# Tuning a nanobody against a lactose-specific IIa protein

The starting design was a nanobody (VHH) set against a largely helical face of its target, the lactose-specific IIa component of a PTS system from Erysipelotrichales. All structures and outcomes here were computed, not measured, and real binding may differ.

Target sequence: MKQTKEECVITAAMNIILHAGNARNILRDAGKRIAEGQNMDAIAQQLEEARDSILLAHKAQTDILHEEAEGKHIEVTVLFSHAQDTLMTTQSELFFVETLYELEMNRRK

Starting nanobody: QLQLVETGGGLVKPGGSLRLSCVVSGFDVGLHDMAWVRQAPGKELEWVSSIGGFYGITYYEDSVKGRFTISTDNAKNTLYLQMSSLKPEDTAVYYCARAIGHGKYGKFWHWGQGTQVTVSS

Co-folded model of the target and the binder:
Amino acid sequence: MKQTKEECVITAAMNIILHAGNARNILRDAGKRIAEGQNMDAIAQQLEEARDSILLAHKAQTDILHEEAEGKHIEVTVLFSHAQDTLMTTQSELFFVETLYELEMNRRK
Amino acid sequence: QLQLVETGGGLVKPGGSLRLSCVVSGFDVGLHDMAWVRQAPGKELEWVSSIGGFYGITYYEDSVKGRFTISTDNAKNTLYLQMSSLKPEDTAVYYCARAIGHGKYGKFWHWGQGTQVTVSS
């Protein structure tokens, strides 16, 4: 029991970091392409791909949060704390890049 | 297979209220940016309101601000538009859509078939 829960938290943390990191790489490239005036339909597709990766990371986080809400003890590690920071900051980056997308669409009207 | 189905339209007097629903299958409403857009007879599509995935931040076109409220129910995978103080110029077919961006110049896709709202005396 104890070992299984610790392994689940570590696995969730690693999945969060992997998927959020992938999304962040896509978002940074999309932001650069917006600044360079590149094709906006292609950039919209990139943003959807980044959101798909964030969805995978969010699911791993939600599964752990659901267990804690049910009253189960979840041992928080530094690795899991780092994973949550990575996900939350990547979600914030998504919001900002989507804002840049709309700003650029407005500028091109 | 993605599907968005709008309901709740109808005929209502000026000053009245309606609540539109958009039942979504194929993706999670709460994790995507969603929008309501509308098309009045003979007019181009007009963005009405958006709600952001994850954070739930809401945005409104100026003419509906204070009268319309966008929301989601993630348990039912449903997007809502609560409309009040309805005016004849709100008459349109209303569509729900996925969005990139949060306003007029966003990209909107995967429309439903729409629901007719008619505001008339």
């Amino acid at each position: 029991m104890k070992q299984t829960k610790e392994e689940c938290v570590i696995t969730a943390a690693m999945n969060i970091i992997l998927h959020a990191g992938n999304a962040r790489n896509i978002l940074r490239d999309a932001g650069k392409r917006i600044a360079e005036g590149q094709n906006m339909d292609a950039i919209a597709q990139q943003l959807e791909e980044a959101r798909d990766s964030i969805l995978l990371a969010h699911k791993a986080q939600t599964d752990i949060l659901h267990e804690e809400a049910e009253g189960k003890h979840i041992e928080v590690t530094v690795l899991f704390s780092h994973a949550q920071d990575t996900l939350m900051t990547t979600q914030s980056e998504l919001f900002f890049v989507e804002t840049l997308y709309e700003l650029e669409m407005n500028r091109r009207k | 297979q993605l599907q968005l189905v709008e309901t709740g339209g109808g005929l209502v007097k000026p000053g009245g209220s309606l609540r539109l629903s958009c039942v979504v299958s194929g993706f999670d409403v709460g994790l995507h940016d969603m929008a309501w857009v509308r098309q009045a007879p003979g007019k181009e599509l007009e963005w009405v309101s958006s709600i952001g995935g994850f954070y739930g931040i809401t945005y409104y076109e100026d003419s509906v601000k204070g009268r319309f409220t966008i929301s989601t129910d993630n348990a039912k995978n449903t997007l809502y538009l609560q409309m009040s103080s309805l005016k004849p110029e709100d008459t349109a077919v209303y569509y729900c859509a996925r969005a990139i961006g949060h306003g007029k110049y966003g990209k909107f896709w995967h429309w439903g078939q729409g629901t007719q709202v008619t505001v008339s005396s």

Residues are numbered sequentially along each chain, not by an antibody scheme.

All three binding loops reached the target. In CDR1, L31, H32 and D33 gathered around target R51, with D33 also near target E98. In CDR2, F54 lay against target R51, I54 and H58, and Y55 against target Q91. CDR3 stretched from target D41 to K109, with salt bridges from binder R98 to target E48 and from binder K107 to target D41. Each trial was made on the best design so far, called the working design, and compared with it.

## Around target E98 and E102

Trial 1 swapped H to A at position 102 of the binder. All told, the variant was predicted to bind more weakly. The histidine had rested on target F95 while its backbone hydrogen-bonded to target E102. Losing the ring may have loosened CDR3, but the variant could not be placed reliably, so its contacts were unknown.

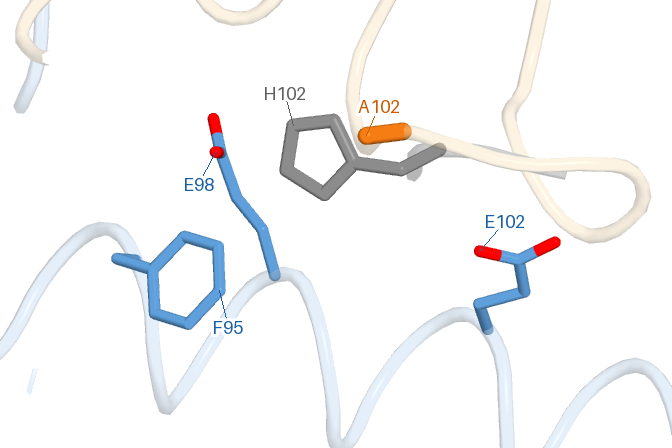
H to A at position 102, laid onto the earlier design's pose, with the old side chain in gray, the new one in orange and target F95, E98 and E102 in blue. These views use one predicted model apiece and draw its polar contacts as dashes; some don't hold up in repeat predictions, and the text doesn't count them.

Trial 2 swapped D to N at position 33. With the working design as the baseline, this raised predicted affinity greatly. The aspartate had formed a salt bridge with target R51, but its negative charge sat close to that of target E98. Asparagine, similar in size but neutral, hydrogen-bonded to E98 instead, and binder H102 now did so too. Binder I100 gained contact with target E48, while F54 and Y55 drew away from target R51 and Q91, respectively. Relief from repulsion probably outweighed the lost salt bridge, and N33 entered the working design.

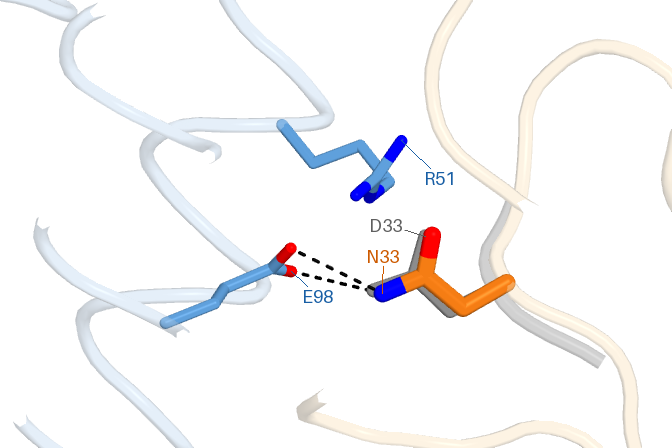
D to N at position 33, with target R51 and E98.

## CDR3 along the target helices

Trial 3 swapped K to Y at position 107, a change expected to lower affinity sharply. The lysine had paired with target D41 and lain against target A44 and Y101. No dependable pose emerged for the variant, so the loss of that charge pair was only a plausible explanation.

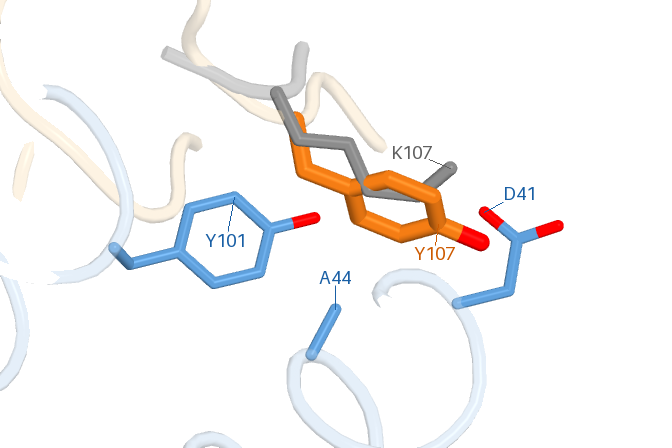
K to Y at position 107, with target D41, A44 and Y101.

Trial 4 evaluated I to H at position 100 with Y to N at position 105, which together hurt predicted binding. H100 kept the isoleucine's contacts with target L47 and E48, lost target Y101, and hydrogen-bonded to target E98 and the backbone of target A44. N105 hydrogen-bonded to target N106 and K109 but lacked the tyrosine's packing against target E102 and K109. The new polar contacts may not have repaid the lost packing, though neither swap could be blamed alone.

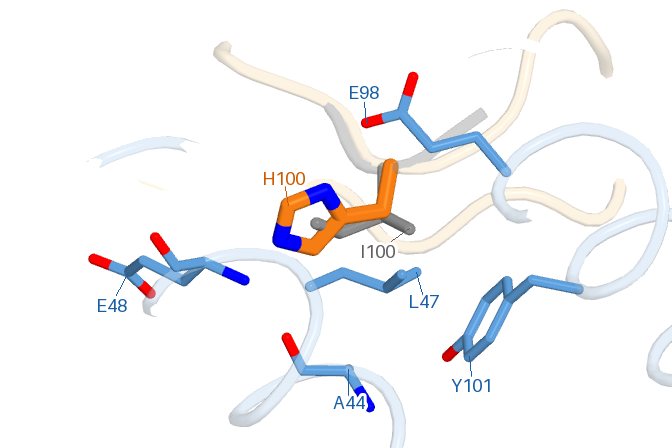
I to H at position 100, with target A44, L47, E48, E98 and Y101.

Trial 5 swapped G to L at position 103. Against the working design, the computed outcome was a wash. The backbone hydrogen bond to target E102 survived, and the leucine's added contact with that glutamate brought no evident benefit. Glycine stayed.

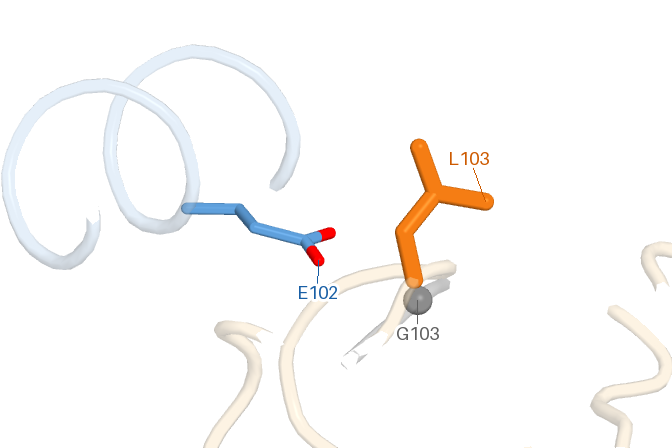
G to L at position 103, with target E102.

Trial 6 returned to H to A at position 102, now with N33 present. Overall, this variant was predicted to bind more weakly. Alanine kept the backbone bond to target E102 but lost the contact with target F95 and the hydrogen bond to target E98, suggesting that the histidine side chain itself contributed.

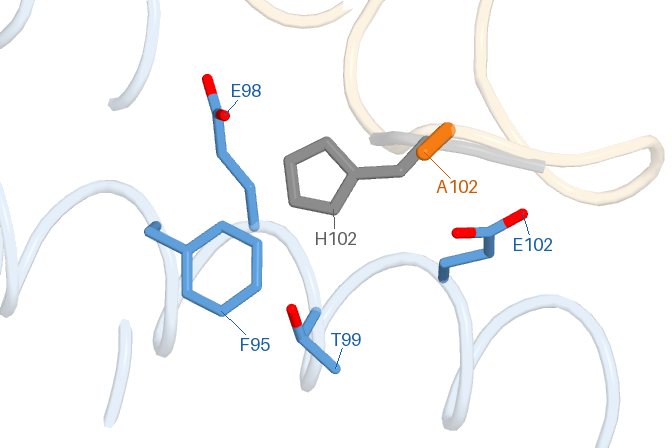
H to A at position 102, with target F95, E98, T99 and E102.

## The surface around target Q91 and F95

Trial 7 combined Y to G at position 55 with G to V at position 103. The pair kept modelled affinity at about the baseline and was not retained. The tyrosine had only grazed target M88 and Q91, so perhaps little was lost when glycine made no lasting contact. Valine kept the backbone bond to target E102 and leaned against that residue. Meanwhile, binder H102 traded its hydrogen bond to target E98 for bonds to target T99 and the F95 backbone, and binder Y105 lost its bond to target N106 and its contact with K109.

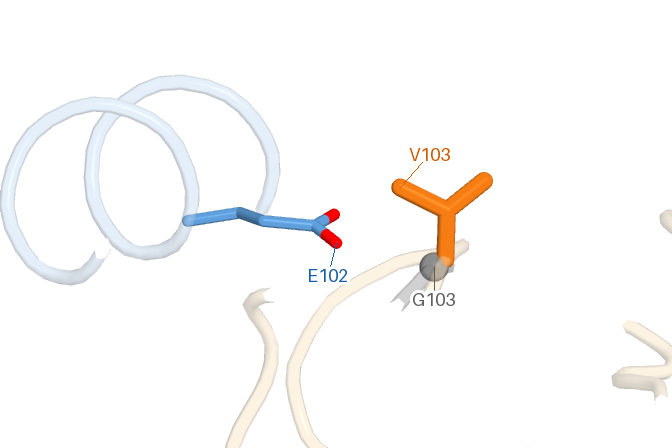
G to V at position 103, with target E102.

Trial 8 combined G to S at position 52 with Y to F at position 55. Together the swaps were expected to raise affinity, and both joined the working design. Position 52 had no consistent target contact before or after. F55 settled against target Q91 and F95, although binder H102 lost its hydrogen bond to target E98. Closer aromatic packing was a plausible cause of the gain, but an indirect effect of the serine could not be excluded.

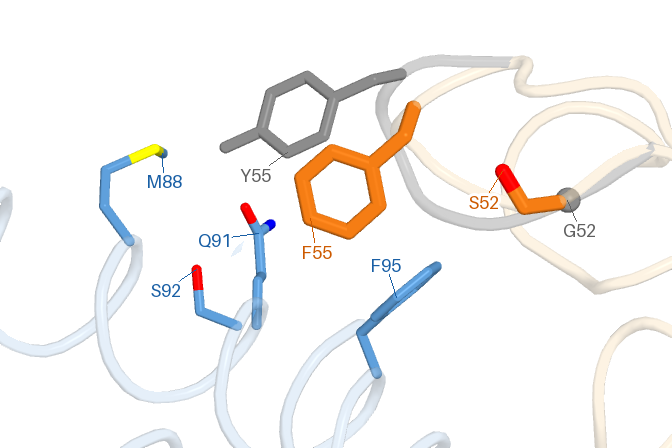
Y to F at position 55 and G to S at position 52, with target M88, Q91, S92 and F95.

Trial 9 evaluated H to P at position 102, which hurt predicted binding. The packing against target F95 and the backbone bond to target E102 disappeared, leaving proline just brushing target E98, T99 and E102. Proline has neither an aromatic ring nor a backbone NH, which could explain both losses. New backbone bonds from binder K104 and Y105 to target E102 apparently did not compensate.

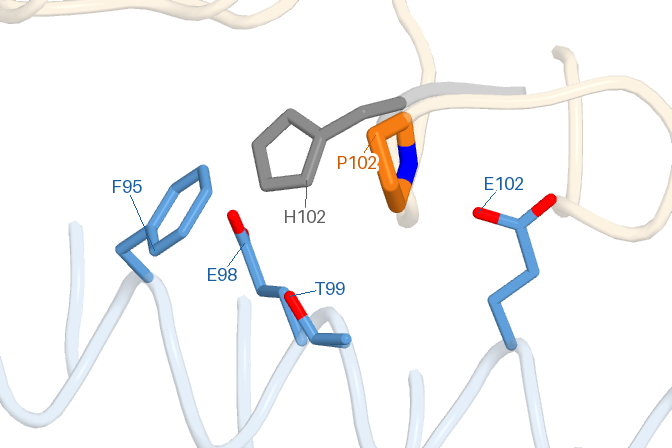
H to P at position 102, with target F95, E98, T99 and E102.

## Along the target helix from D41 to H58

Trial 10 swapped N to Q at position 33. Compared with the working design, the predicted outcome was a large loss. In that design, asparagine hydrogen-bonded to both target R51 and E98. Glutamine scarcely met E98, and binder L31 lost its backbone bond to R51. Since both side chains are neutral amides, the extra length was the likely problem.

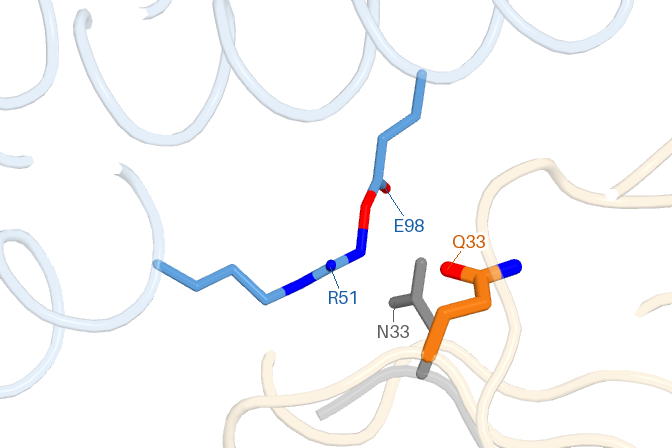
N to Q at position 33, with target R51 and E98.

Trial 11 swapped K to R at position 107. All told, the variant was predicted to bind about the same, and lysine stayed. Arginine reproduced the salt bridge to target D41 and the contacts with target A44 and Y101. Set beside the tyrosine result, this suggested that a long, positive side chain was what counted.

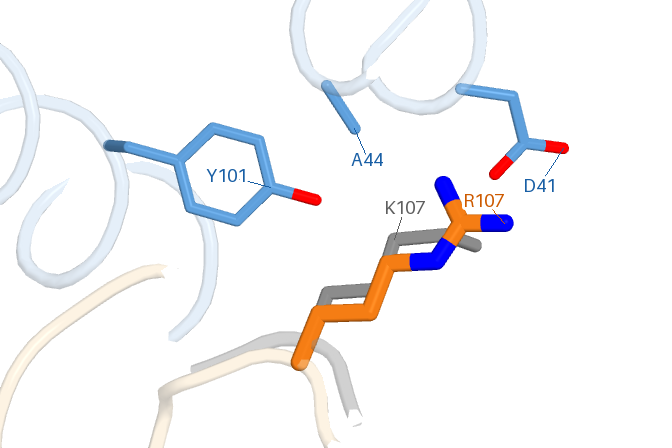
K to R at position 107, with target D41, A44 and Y101.

Trial 12 swapped W to V at position 109. Relative to the working design, this raised predicted affinity, and it was carried forward. Tryptophan had lain against target A44 and E48, whereas valine only skimmed E48, so local contacts did not explain the gain. Elsewhere, binder F55 gained contact with target S92, binder H102 packed against target E98, and the backbone of binder Y105 bonded to target E102. Removing bulk may have let the other contacts seat better.

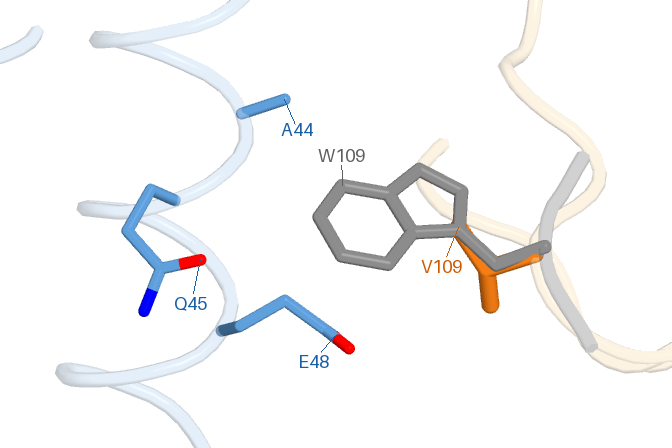
W to V at position 109, with target A44, Q45 and E48.

Trial 13 swapped F to L at position 54, which was expected to lower affinity. The phenylalanine had spanned target I54, L55, H58 and Q91, while leucine reached only Q91. Binder L31, F55 and G106 also lost contacts. Leucine is hydrophobic too, so the site seemed to need the breadth of the ring.

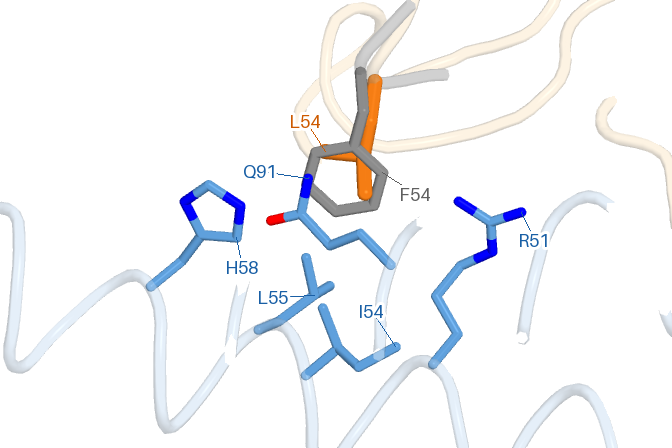
F to L at position 54, with target R51, I54, L55, H58 and Q91.

## The target stretch from Q91 to K109

Trial 14 evaluated Y to F at position 105, which neither helped nor hurt predicted binding. Phenylalanine preserved the packing against target E102, N106 and K109 and the backbone bond to E102, giving up only the hydrogen bond to N106. The hydroxyl therefore looked dispensable, though tyrosine was kept.

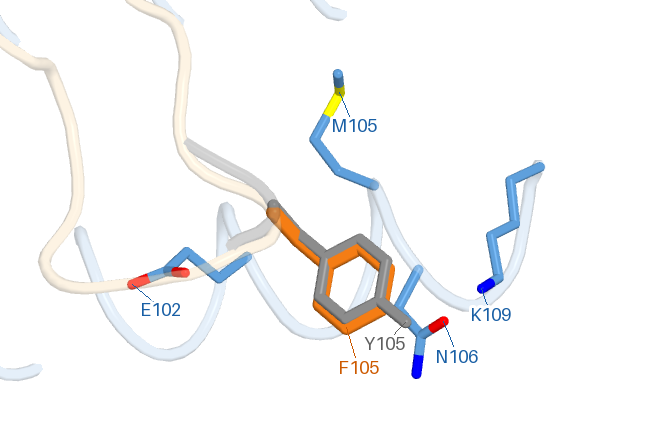
Y to F at position 105, with target E102, M105, N106 and K109.

Trial 15 swapped F to G at position 55. With the working design as the point of comparison, the computed outcome was a loss. Glycine abandoned the contacts with target Q91, S92 and F95, and binder L31 slipped off target H58. Glycine had been tolerated here in trial 7, probably because it then replaced a ring that was hardly engaged.

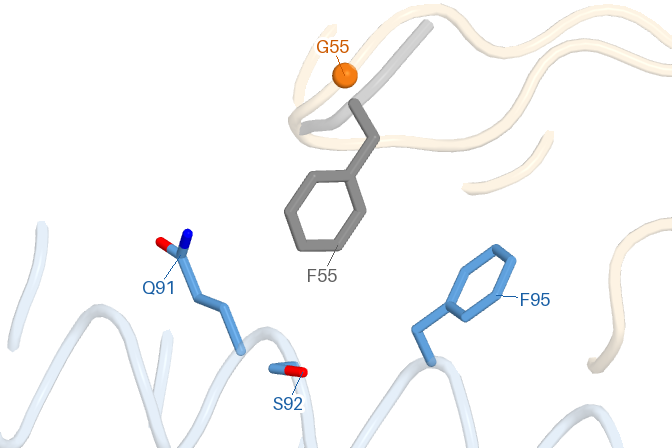
F to G at position 55, with target Q91, S92 and F95.

Trial 16 combined N to D at position 33 with H to G at position 102. Taken as a whole, the variant was predicted to bind far more weakly. Aspartate regained the salt bridge to target R51 but again put a negative charge beside target E98. Glycine kept only the backbone bond to target E102, shedding the histidine's packing against target F95, E98 and T99 and its side-chain hydrogen bonds. Earlier trials gave reason to suspect both swaps, but their shares could not be separated.

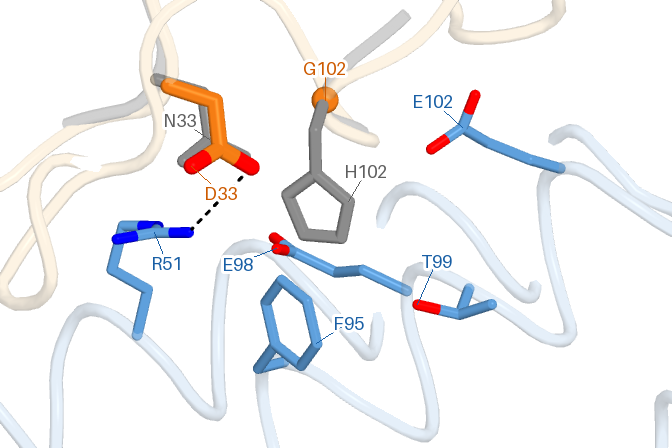
H to G at position 102 and N to D at position 33, with target R51, F95, E98, T99 and E102.

Trial 17 swapped H to F at position 102, a change expected to lower affinity greatly. Phenylalanine still lay against target F95 and E98 and kept the backbone bond, but lost target T99 and the side-chain hydrogen bonds to target E98 and E102. Binder I100 also left target L47. A ring alone was apparently insufficient, and a nonpolar one may have shielded the glutamates from water without offering them a partner.

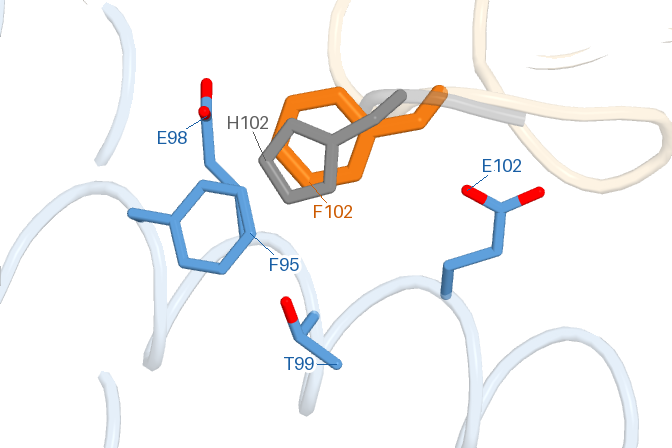
H to F at position 102, with target F95, E98, T99 and E102.

Trial 18 evaluated I to M at position 57, which made no clear difference to predicted binding. Both side chains touched target F95, suggesting that either hydrophobic shape would serve. Isoleucine stayed.

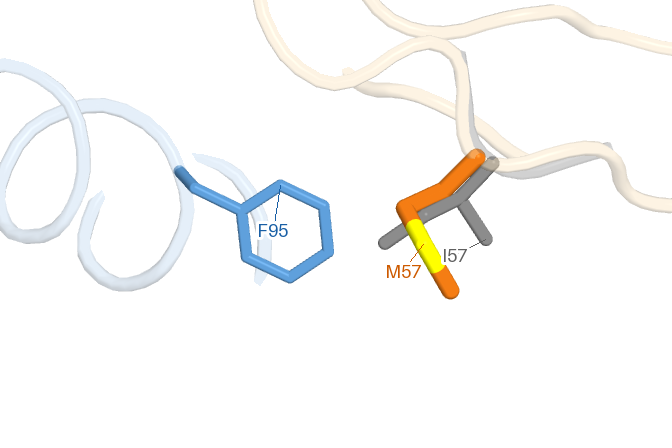
I to M at position 57, with target F95.

Trial 19 swapped G to R at position 103. Against the working design, the predicted outcome was a wash, and glycine remained. Arginine kept the backbone bond to target E102 but formed no salt bridge with it. As with leucine and valine, the position seemed to act through its backbone.

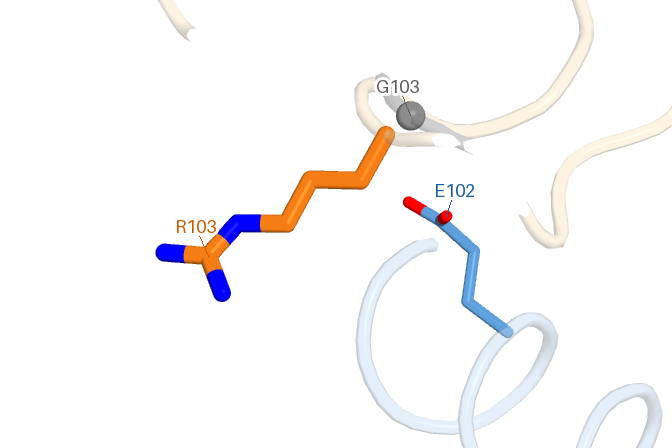
G to R at position 103, with target E102.

## The whole interface

The best design overall carried D to N at position 33, G to S at position 52, Y to F at position 55 and W to V at position 109. It was predicted to bind far better than the start, with a confidently modelled interface.

Final nanobody: QLQLVETGGGLVKPGGSLRLSCVVSGFDVGLHNMAWVRQAPGKELEWVSSISGFFGITYYEDSVKGRFTISTDNAKNTLYLQMSSLKPEDTAVYYCARAIGHGKYGKFVHWGQGTQVTVSS

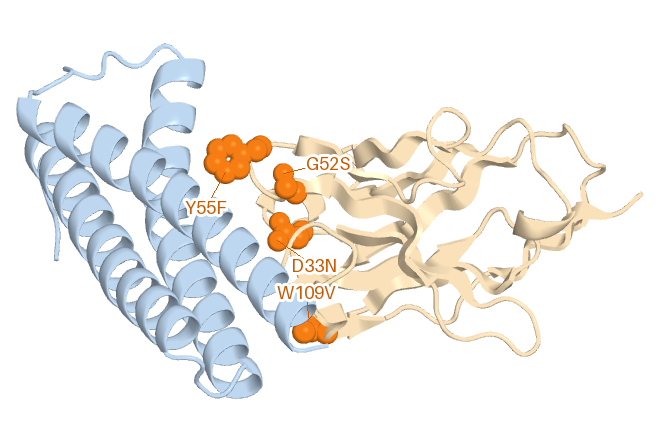
The final complex, with the target in pale blue, the binder in pale orange and the side chains that differ from the start as orange spheres.

The predictions favored compact hydrogen-bonding partners for the target's acidic E98 and E102: asparagine at binder position 33 and histidine at 102, supported by bonds from the CDR3 backbone. They also favored phenylalanine at 54 and 55 to cover the target surface from I54 and H58 across to Q91 and F95, and lysine or arginine at 107 to meet target D41. Valine was preferred to tryptophan at 109. Isoleucine at 100 and an aromatic ring at 105 fared better than polar replacements, though those were tested only together. Positions 57 and 103 accepted the alternatives tried.

The choices predicted to weaken binding, and so the ones to avoid, were a negative charge or longer amide at 33, smaller side chains in place of the engaged CDR2 rings, tyrosine at 107, and a residue at 102 that could not both pack and hydrogen-bond through its side chain.